User: The target is the aminoglycoside N-acetyltransferase AAC(3)-Id, from bacteria, and the binder is an 83-residue minibinder.
Target sequence: MSVEIIHLTGNDVALLQSINAMFGEAFNDQDSYARNKPSSSYLQKLLSTSSFIALAAVDEQKVIGAIAAYELQKFEQQRSEIYIYDLAVAATRRREGIATALIKKLKAIGAARGAYVIYVQADKGVEDQPAIELYKKLGTIEDVFHFDIAVEQSKNHA
Starting binder sequence: DLEVTATIELTLDDDDRLVGTLTVRVGGWVLTRHVDGNGRYADRAEQVADGDDDEEDLAWIIAEALHQEFQALVERRRAELAQ

Backbone model:
Amino acid sequence: MSVEIIHLTGNDVALLQSINAMFGEAFNDQDSYARNKPSSSYLQKLLSTSSFIALAAVDEQKVIGAIAAYELQKFEQQRSEIYIYDLAVAATRRREGIATALIKKLKAIGAARGAYVIYVQADKGVEDQPAIELYKKLGTIEDVFHFDIAVEQSKNHA
Amino acid sequence: DLEVTATIELTLDDDDRLVGTLTVRVGGWVLTRHVDGNGRYADRAEQVADGDDDEEDLAWIIAEALHQEFQALVERRRAELAQ
């Protein structure tokens, strides 16, 4: 595989912007990922936060896959969990093992940090069925309810 | 019966940062890590013979552990020189 997987650091703002663009295309969600972009300083601060883990799969300087994940420190033992928030591979590069390699690198990072589990959610719709099949191969499904509890935003008067 | 090898070609640049290549082979899988001295690491995983997912997982784990140990040694050396 000529694809390299890069763990982004605070010096990789441009690469994170490329990841967001690729996510917007892969998820068909330009409103979330390509419009109203966060500032470079926001992204630099995020990449400098140790709990945020961004991985890019790169072929000849082009981002063709990525993970954005968050590490959650636990309070009952010295351990953590890792949540995969976004994972995507460019449509033309699927079925090459790129998503598996991304997850395996994340597992190794997690093991070194004391993470005991990686968890991820998938939409039950037809668009996510390839991801569900991958997750069934790599892990164990749980049957849980997901709830959204809305948070009302305060407007600053100043 | 599982063959595990690691080749470490790491050096310090002019700013005493690790640069070079770390290669780990576990059975049919080879993982190559390029370290650029700025804390950025690029990995390539290749299946070079008949091998399975457990071998690949182990290659990823070993590479991460070895890299972290060498980074810790460099940091310990810097702390000793600052005394």
Everything said here about structure or binding, outcomes included, is computed and has not been measured. The first variant carries one mutation, D43M, in the binder's strand 4. What does D43 do, and what happens with methionine there?

Advisor: In the starting design, D43 pairs backbone to backbone with the target's I5, and its side chain packs against the target's K105 and forms a salt bridge with it. With D43M, predicted binding is strongly reduced, so the starting design remains the incumbent. The model no longer settles on a clear way for the two proteins to dock, so there are no new contacts to read. A likely reason is charge: methionine is neutral and cannot pair with a lysine.

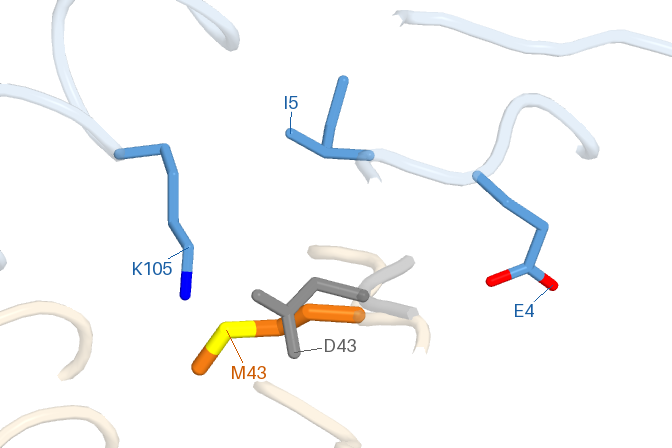
D43M in close-up, with the old side chain in gray, the new one in orange and the target's E4, I5 and K105 in blue. These views use one predicted model apiece and draw its polar contacts as dashes; the description keeps to bonds found in a majority of the models.

User: Next come two mutations together in strand 4, R40H and R44W. What are the two arginines touching?

Advisor: R40 packs on the target's I6 and forms a salt bridge with its D12. R44 lies against the target's S2 and E4 and pairs with E4's negative charge. This variant is predicted to bind far worse, and the incumbent stays. No reliable docked arrangement comes back. Tryptophan has no charge to offer E4, and histidine is a weaker positive partner than arginine for D12, but the pair cannot be split into separate effects.

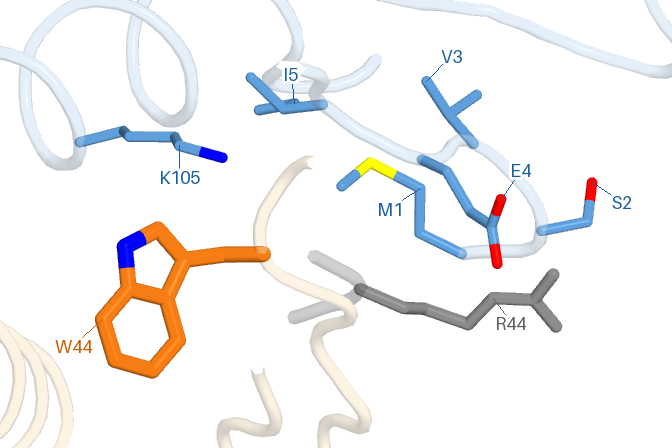
R44W, laid onto the incumbent's pose, near the target's M1, S2, V3, E4, I5 and K105.

User: And E46D with D53Y?

Advisor: E46, in strand 4, only grazes the target's M1. D53, in helix 1, does more: it packs on the target's K104, forms a salt bridge with it and receives a hydrogen bond through its own backbone. Together the mutations make predicted binding much weaker, and neither is kept. The modelled interface becomes too uncertain to describe. Losing the negative charge that faces K104 is the more obvious suspect, though E46D was never tested alone.

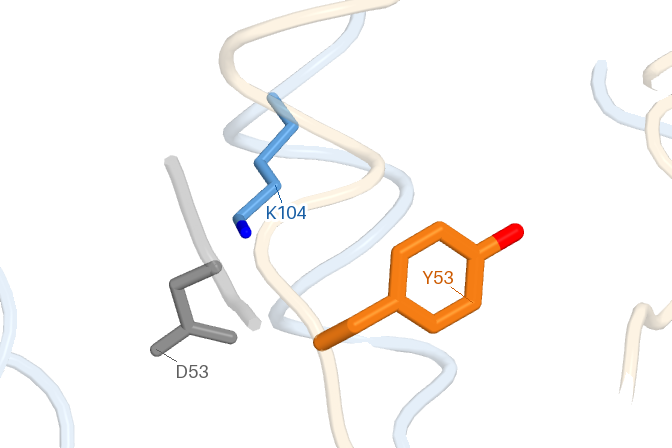
D53Y, laid onto the incumbent's pose, beside the target's K104.

User: Now D43Y, combined with E56D in helix 1. D43 has the contacts with I5 and K105 already described. What about E56?

Advisor: E56 packs on the target's K104 and forms a salt bridge with it. Predicted binding is again far weaker, so the incumbent is unchanged. The model gives no dependable placement for either new residue. Tyrosine, like methionine, removes the charge that met K105, while E56D keeps its charge on a shorter side chain. The loss at D43 fits the earlier result, but the blame can't be assigned with certainty.

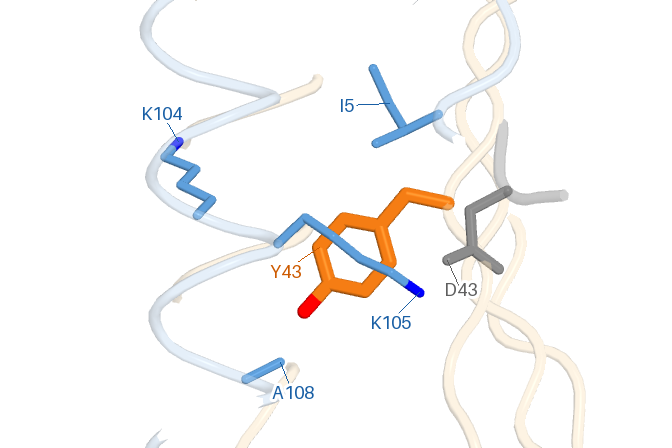
D43Y in close-up, with the target's I5, K104, K105 and A108.

User: The next variant has R44I and E46D. R44 pairs with the target's E4, and E46 makes only slight contact with M1. Does isoleucine serve at 44?

Advisor: Not according to the model: the variant is predicted to bind much worse and is dropped. The docked position is lost from confident view, as with R44W. Isoleucine is nonpolar and can't answer E4's negative charge, which is a plausible cause, with E46D as an unresolved second change.

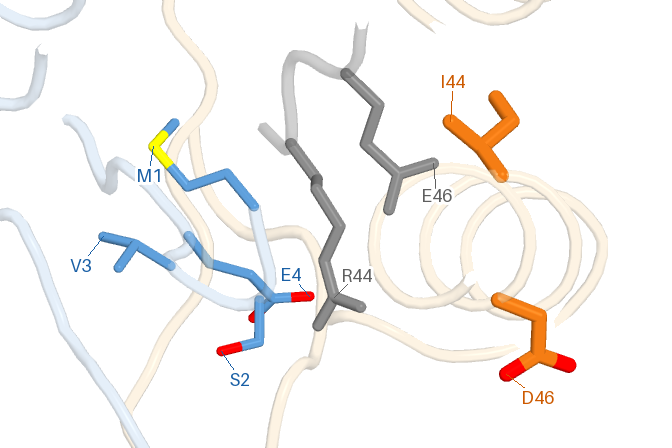
R44I and E46D, laid onto the incumbent's pose, near the target's M1, S2, V3 and E4.

User: What about R44F with E64D?

Advisor: R44 has the same role as before, and E64, in helix 1, packs on the target's A108 and I109. With both changed, there is a large drop in predicted binding, and the incumbent holds. No trustworthy contacts emerge for F44 or D64. Phenylalanine also lacks the positive charge that suits E4, and aspartate has a shorter reach than glutamate, so either mutation could contribute.

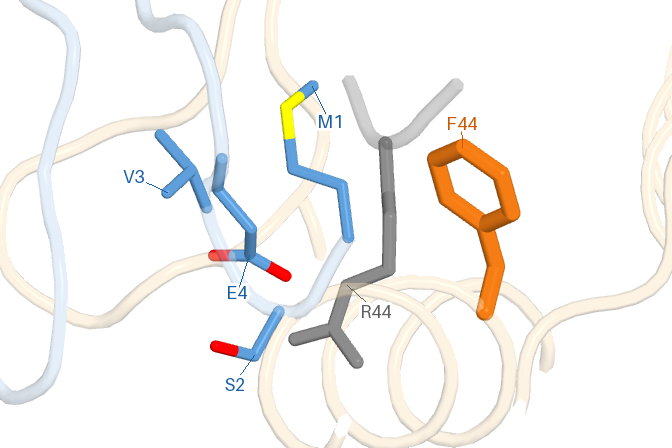
R44F, laid onto the incumbent's pose, near the target's M1, S2, V3 and E4.

User: Then E46K and I61M. One reverses a charge at the edge, and the other swaps one nonpolar residue for another.

Advisor: E46 lightly touches the target's M1, and I61, in helix 1, packs on the target's A108. Predicted binding is greatly reduced, and both mutations are discarded. The model can't place the binder with confidence. The contacts don't explain such a large effect: E46 has little to lose, and methionine is still nonpolar.

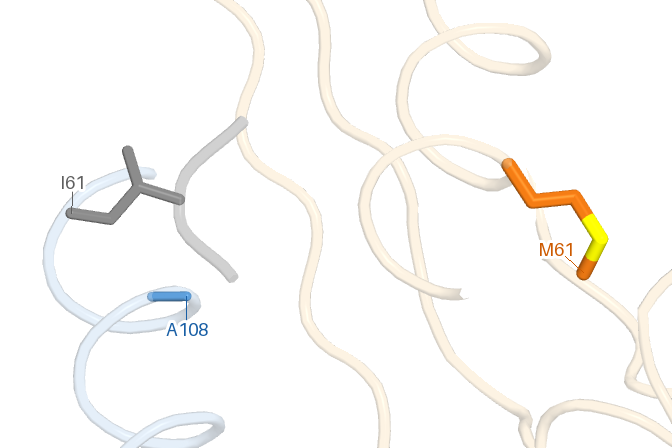
I61M, laid onto the incumbent's pose, beside the target's A108.

User: Next is a single mutation in strand 3, H34R. What is H34 doing?

Advisor: Very little: it just brushes the target's E4. With arginine there, the variant is predicted to bind far better, and it becomes the new incumbent. R34 now forms a salt bridge with E4. The likely reason is simple: arginine carries a full positive charge and a long side chain, both suited to an acidic neighbor.

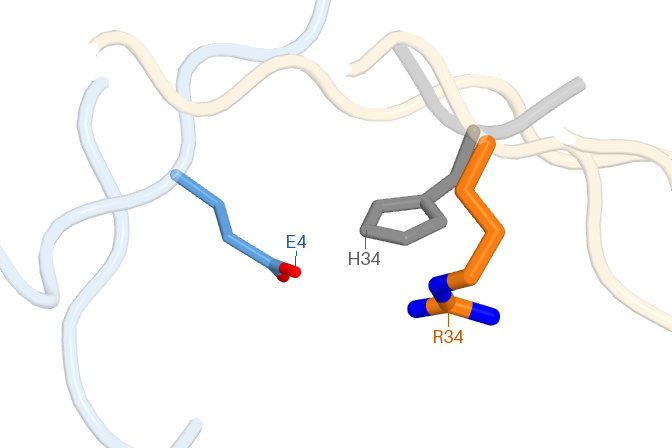
H34R in close-up, with the target's E4.

User: On this incumbent, R33W. R33 sits next door in strand 3, close to the target's K105, which has the same charge. Does replacing it with tryptophan relieve the problem?

Advisor: It removes the like charge, yet predicted binding falls sharply, and H34R alone remains the incumbent. The docked arrangement becomes unclear. Perhaps the size of tryptophan is poorly tolerated here, but there are no contacts to confirm that.

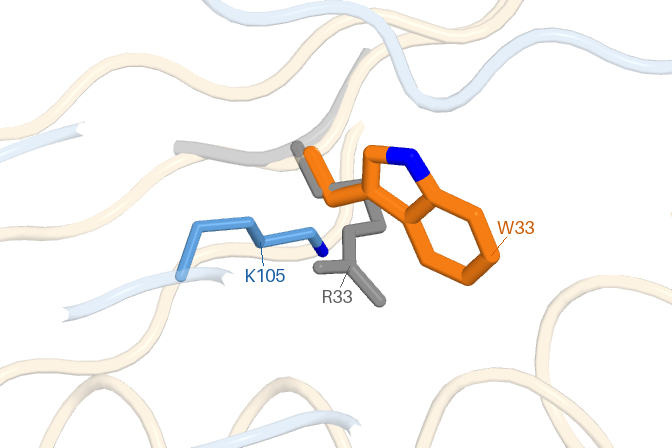
R33W in close-up, with the target's K105.

User: Two helix 1 mutations follow, D57E and W60D. What do those residues hold?

Advisor: D57 packs on the target's K104 and forms salt bridges with K104 and K107. W60 lies across the target's I5, K104 and K105. The double variant is predicted to bind much worse and is not carried forward. Its binding mode can't be modelled with confidence. Replacing a broad aromatic surface with a small charged one probably costs packing, although D57E may matter too.

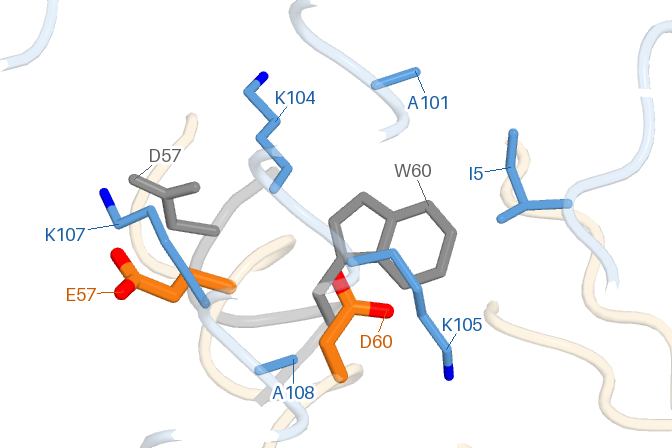
W60D and D57E in close-up, with the target's I5, A101, K104, K105, K107 and A108.

User: Back to position 43, alone this time: D43E. The charge is kept and the side chain grows longer.

Advisor: D43 still pairs with I5 through the backbone and with K105 through its charge. Predicted binding is plainly weaker, though the drop is smaller than with D43M, and the incumbent stands. E43 keeps both of those interactions, and the binder's E64 even gains a salt bridge with K105. The listed contacts therefore don't account for the loss; the extra length may simply fit less well.

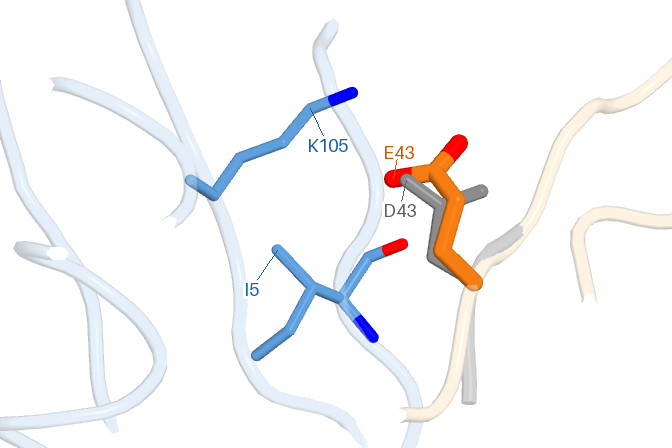
D43E in close-up, with the target's I5 and K105.

User: And D43A, which removes the charge and most of the side chain?

Advisor: That one is predicted to bind far worse, so D43 stays. The model no longer gives a confident interface. Alanine can't form the salt bridge with the target's K105, and this matches the results for the other uncharged replacements at 43.

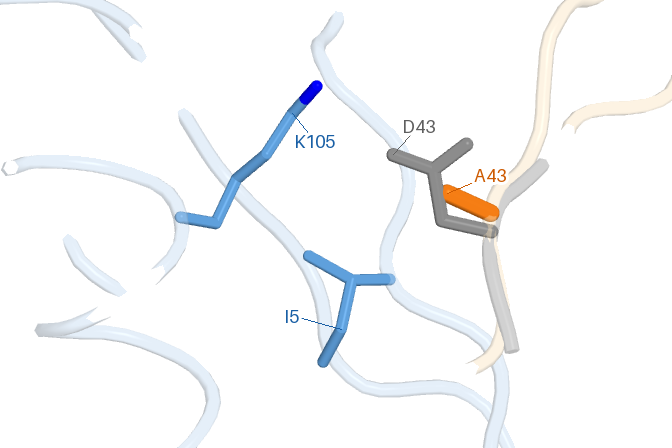
D43A in close-up, with the target's I5 and K105.

User: Now Y41R in strand 4 with I61D in helix 1. Y41 only skims the target's I6, while I61 packs on A108.

Advisor: Predicted binding is reduced, plainly but not drastically, and the incumbent is kept. R41 gains backbone hydrogen bonds with the target's H7 and K105. D61, however, makes only faint contact with A108 and A111, and the binder's D57 stops packing on K104. A charged residue suits nonpolar alanines poorly, which may outweigh the gains, but the two mutations were not separated.

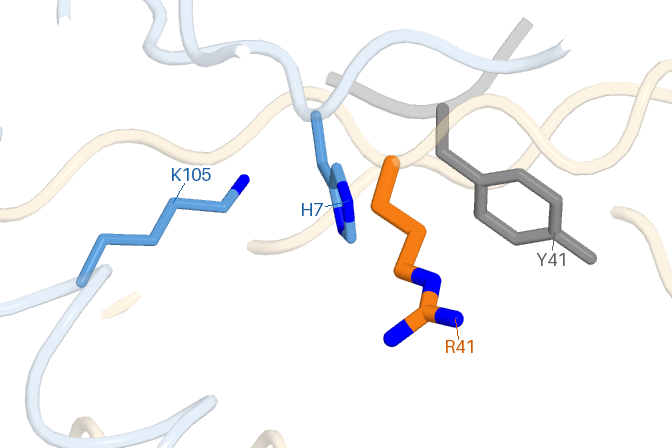
Y41R in close-up, with the target's H7 and K105.

User: Q68P and L73V are farther along helix 1. Do they reach the target at all?

Advisor: Neither original residue has a steady contact with it. Even so, predicted binding is improved, and the pair joins H34R in the new incumbent. P68 and V73 don't touch the target steadily either, so the contacts give no reason, and it is unknown which mutation helps.

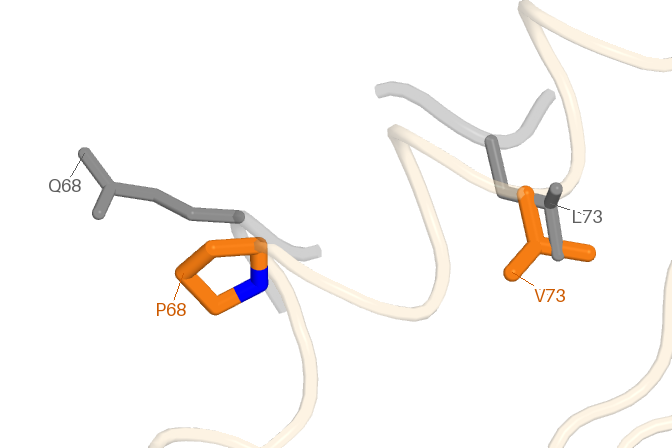
Q68P and L73V in close-up, with no target residue near enough to be drawn.

User: On that incumbent, D57E returns, now with E64V. D57 pairs with the target's K104 and K107, and E64 packs on A108 and I109.

Advisor: The variant is predicted to bind far worse, and neither mutation is adopted. No clear docked position survives. Valine might seem a match for A108 and I109, but it gives up glutamate's negative charge in a lysine-rich area, a possible cause. D57E has now failed twice, each time with a partner.

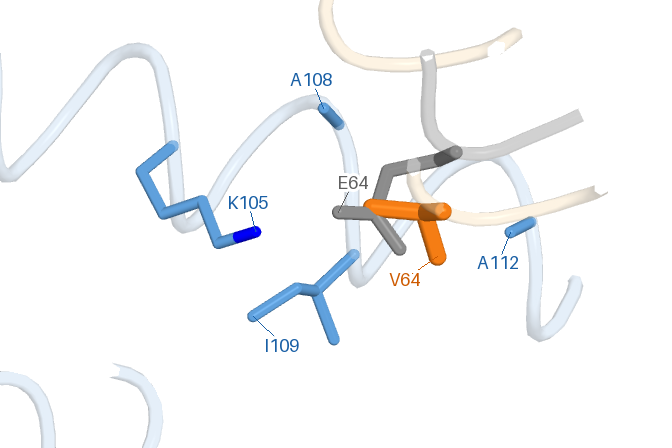
E64V in close-up, with the target's K105, A108, I109 and A112.

User: Next, L31Q in strand 3 and R77L in helix 1. Are these also away from the interface?

Advisor: Yes, neither has a steady target contact before or after. Yet predicted binding is much weaker, and the incumbent remains. Elsewhere, the binder's R34 gains a salt bridge with the target's E4 while R44 loses its own, though R44 still packs there, and D43 packs on K105. Those shifts don't explain so large a loss. Putting a polar residue in place of L31 might disturb the binder's own fold, but that is a guess.

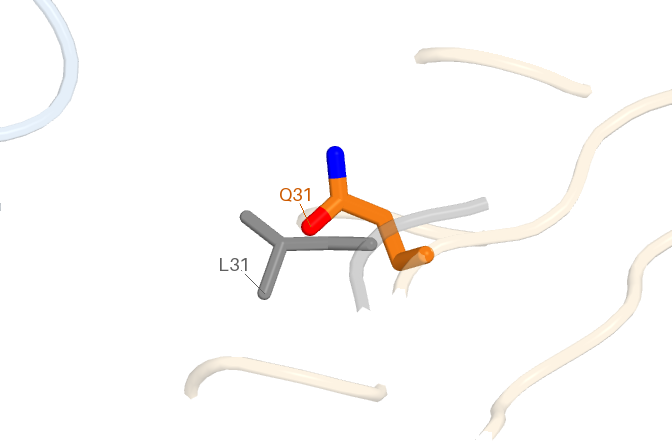
L31Q in close-up, with no target residue near enough to be drawn.

User: R33 comes up again, as R33T with L58E. R33 is the arginine near the target's K105, and L58, in helix 1, has no steady contact.

Advisor: This variant is predicted to bind better, so both mutations enter the incumbent. T33 and E58 make no steady contact with the target. R34 now packs on E4 and forms a salt bridge with it, while R44's salt bridge is lost. Much the same exchange accompanied the failed L31Q, R77L variant, so it can't be the explanation by itself. Removing a positive charge near K105 is a reasonable one, though L58E may share the credit.

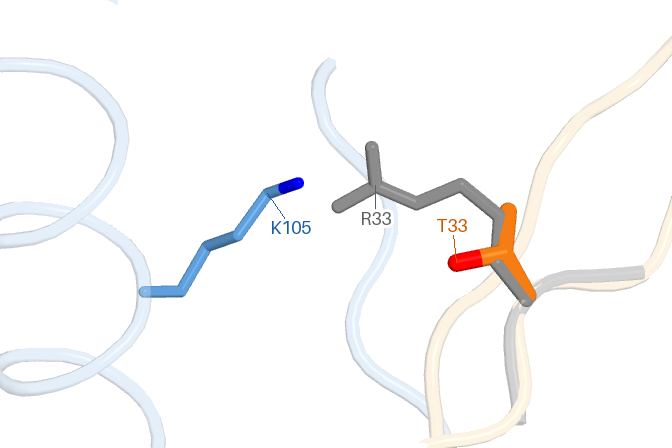
R33T in close-up, with the target's K105.

User: And R40Y with E64F? Both put an aromatic residue where a charged one was.

Advisor: R40 packs on the target's I6 and pairs with D12; E64 now has a salt bridge with K105 as well as its packing on A108 and I109. Predicted binding drops heavily, and the incumbent is retained. The model offers no confident contacts for Y40 or F64. Both mutations discard a charge that had an opposite partner, which probably hurts, in unknown shares.

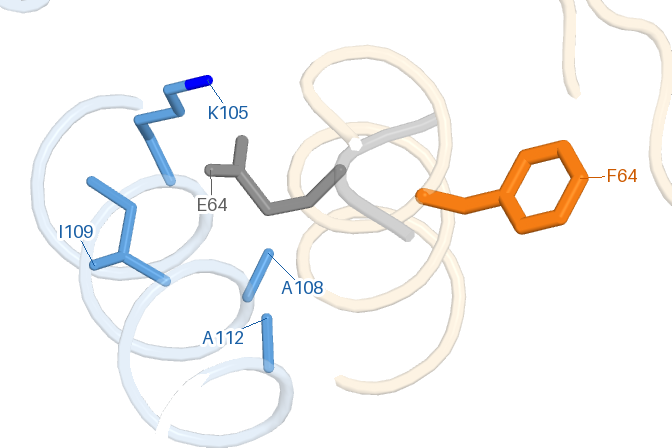
E64F, laid onto the incumbent's pose, near the target's K105, A108, I109 and A112.

User: Which design stands as the overall best?

Advisor: It is the one carrying H34R, Q68P, L73V, R33T and L58E, predicted to bind far better than the starting design.
Final binder sequence: DLEVTATIELTLDDDDRLVGTLTVRVGGWVLTTRVDGNGRYADRAEQVADGDDDEEDEAWIIAEALHPEFQAVVERRRAELAQ

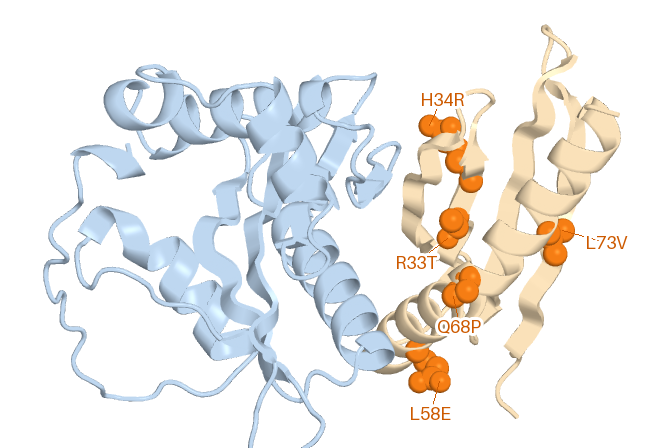
The whole final complex, with the target in pale blue, the binder in pale orange and the side chains that differ from the start as orange spheres.

User: So what does this target want from a binder?

Advisor: The predictions favor matching its charges. The target's lysines, K104, K105 and K107, call for acids: D43, D53, E56, D57 and E64 in the binder. D43 is the best-supported case, since methionine and alanine each fail alone and even glutamate does worse. The other acids were changed only alongside other mutations, so their individual weight is less certain.

The target's acidic E4 and D12 favor arginine. H34R, tested alone, is the clearest gain, and R40 and R44 look worth keeping, because every replacement tried there came with a large predicted loss, always in a pair. Near K105, a positive charge is better avoided at position 33, but bulk is no cure: tryptophan fails, while small, polar threonine appears in a better variant.

Between the charges, the predictions favor nonpolar contact: W60 over I5 and the lysines, and I61 against A108. Both lessons rest on paired mutations, and the I61M result shows that being nonpolar may not be enough. Finally, residues that never touch the target still matter. Q68P with L73V helps and L31Q with R77L hurts, for reasons the contacts don't reveal, so positions away from the interface shouldn't be treated as free to change.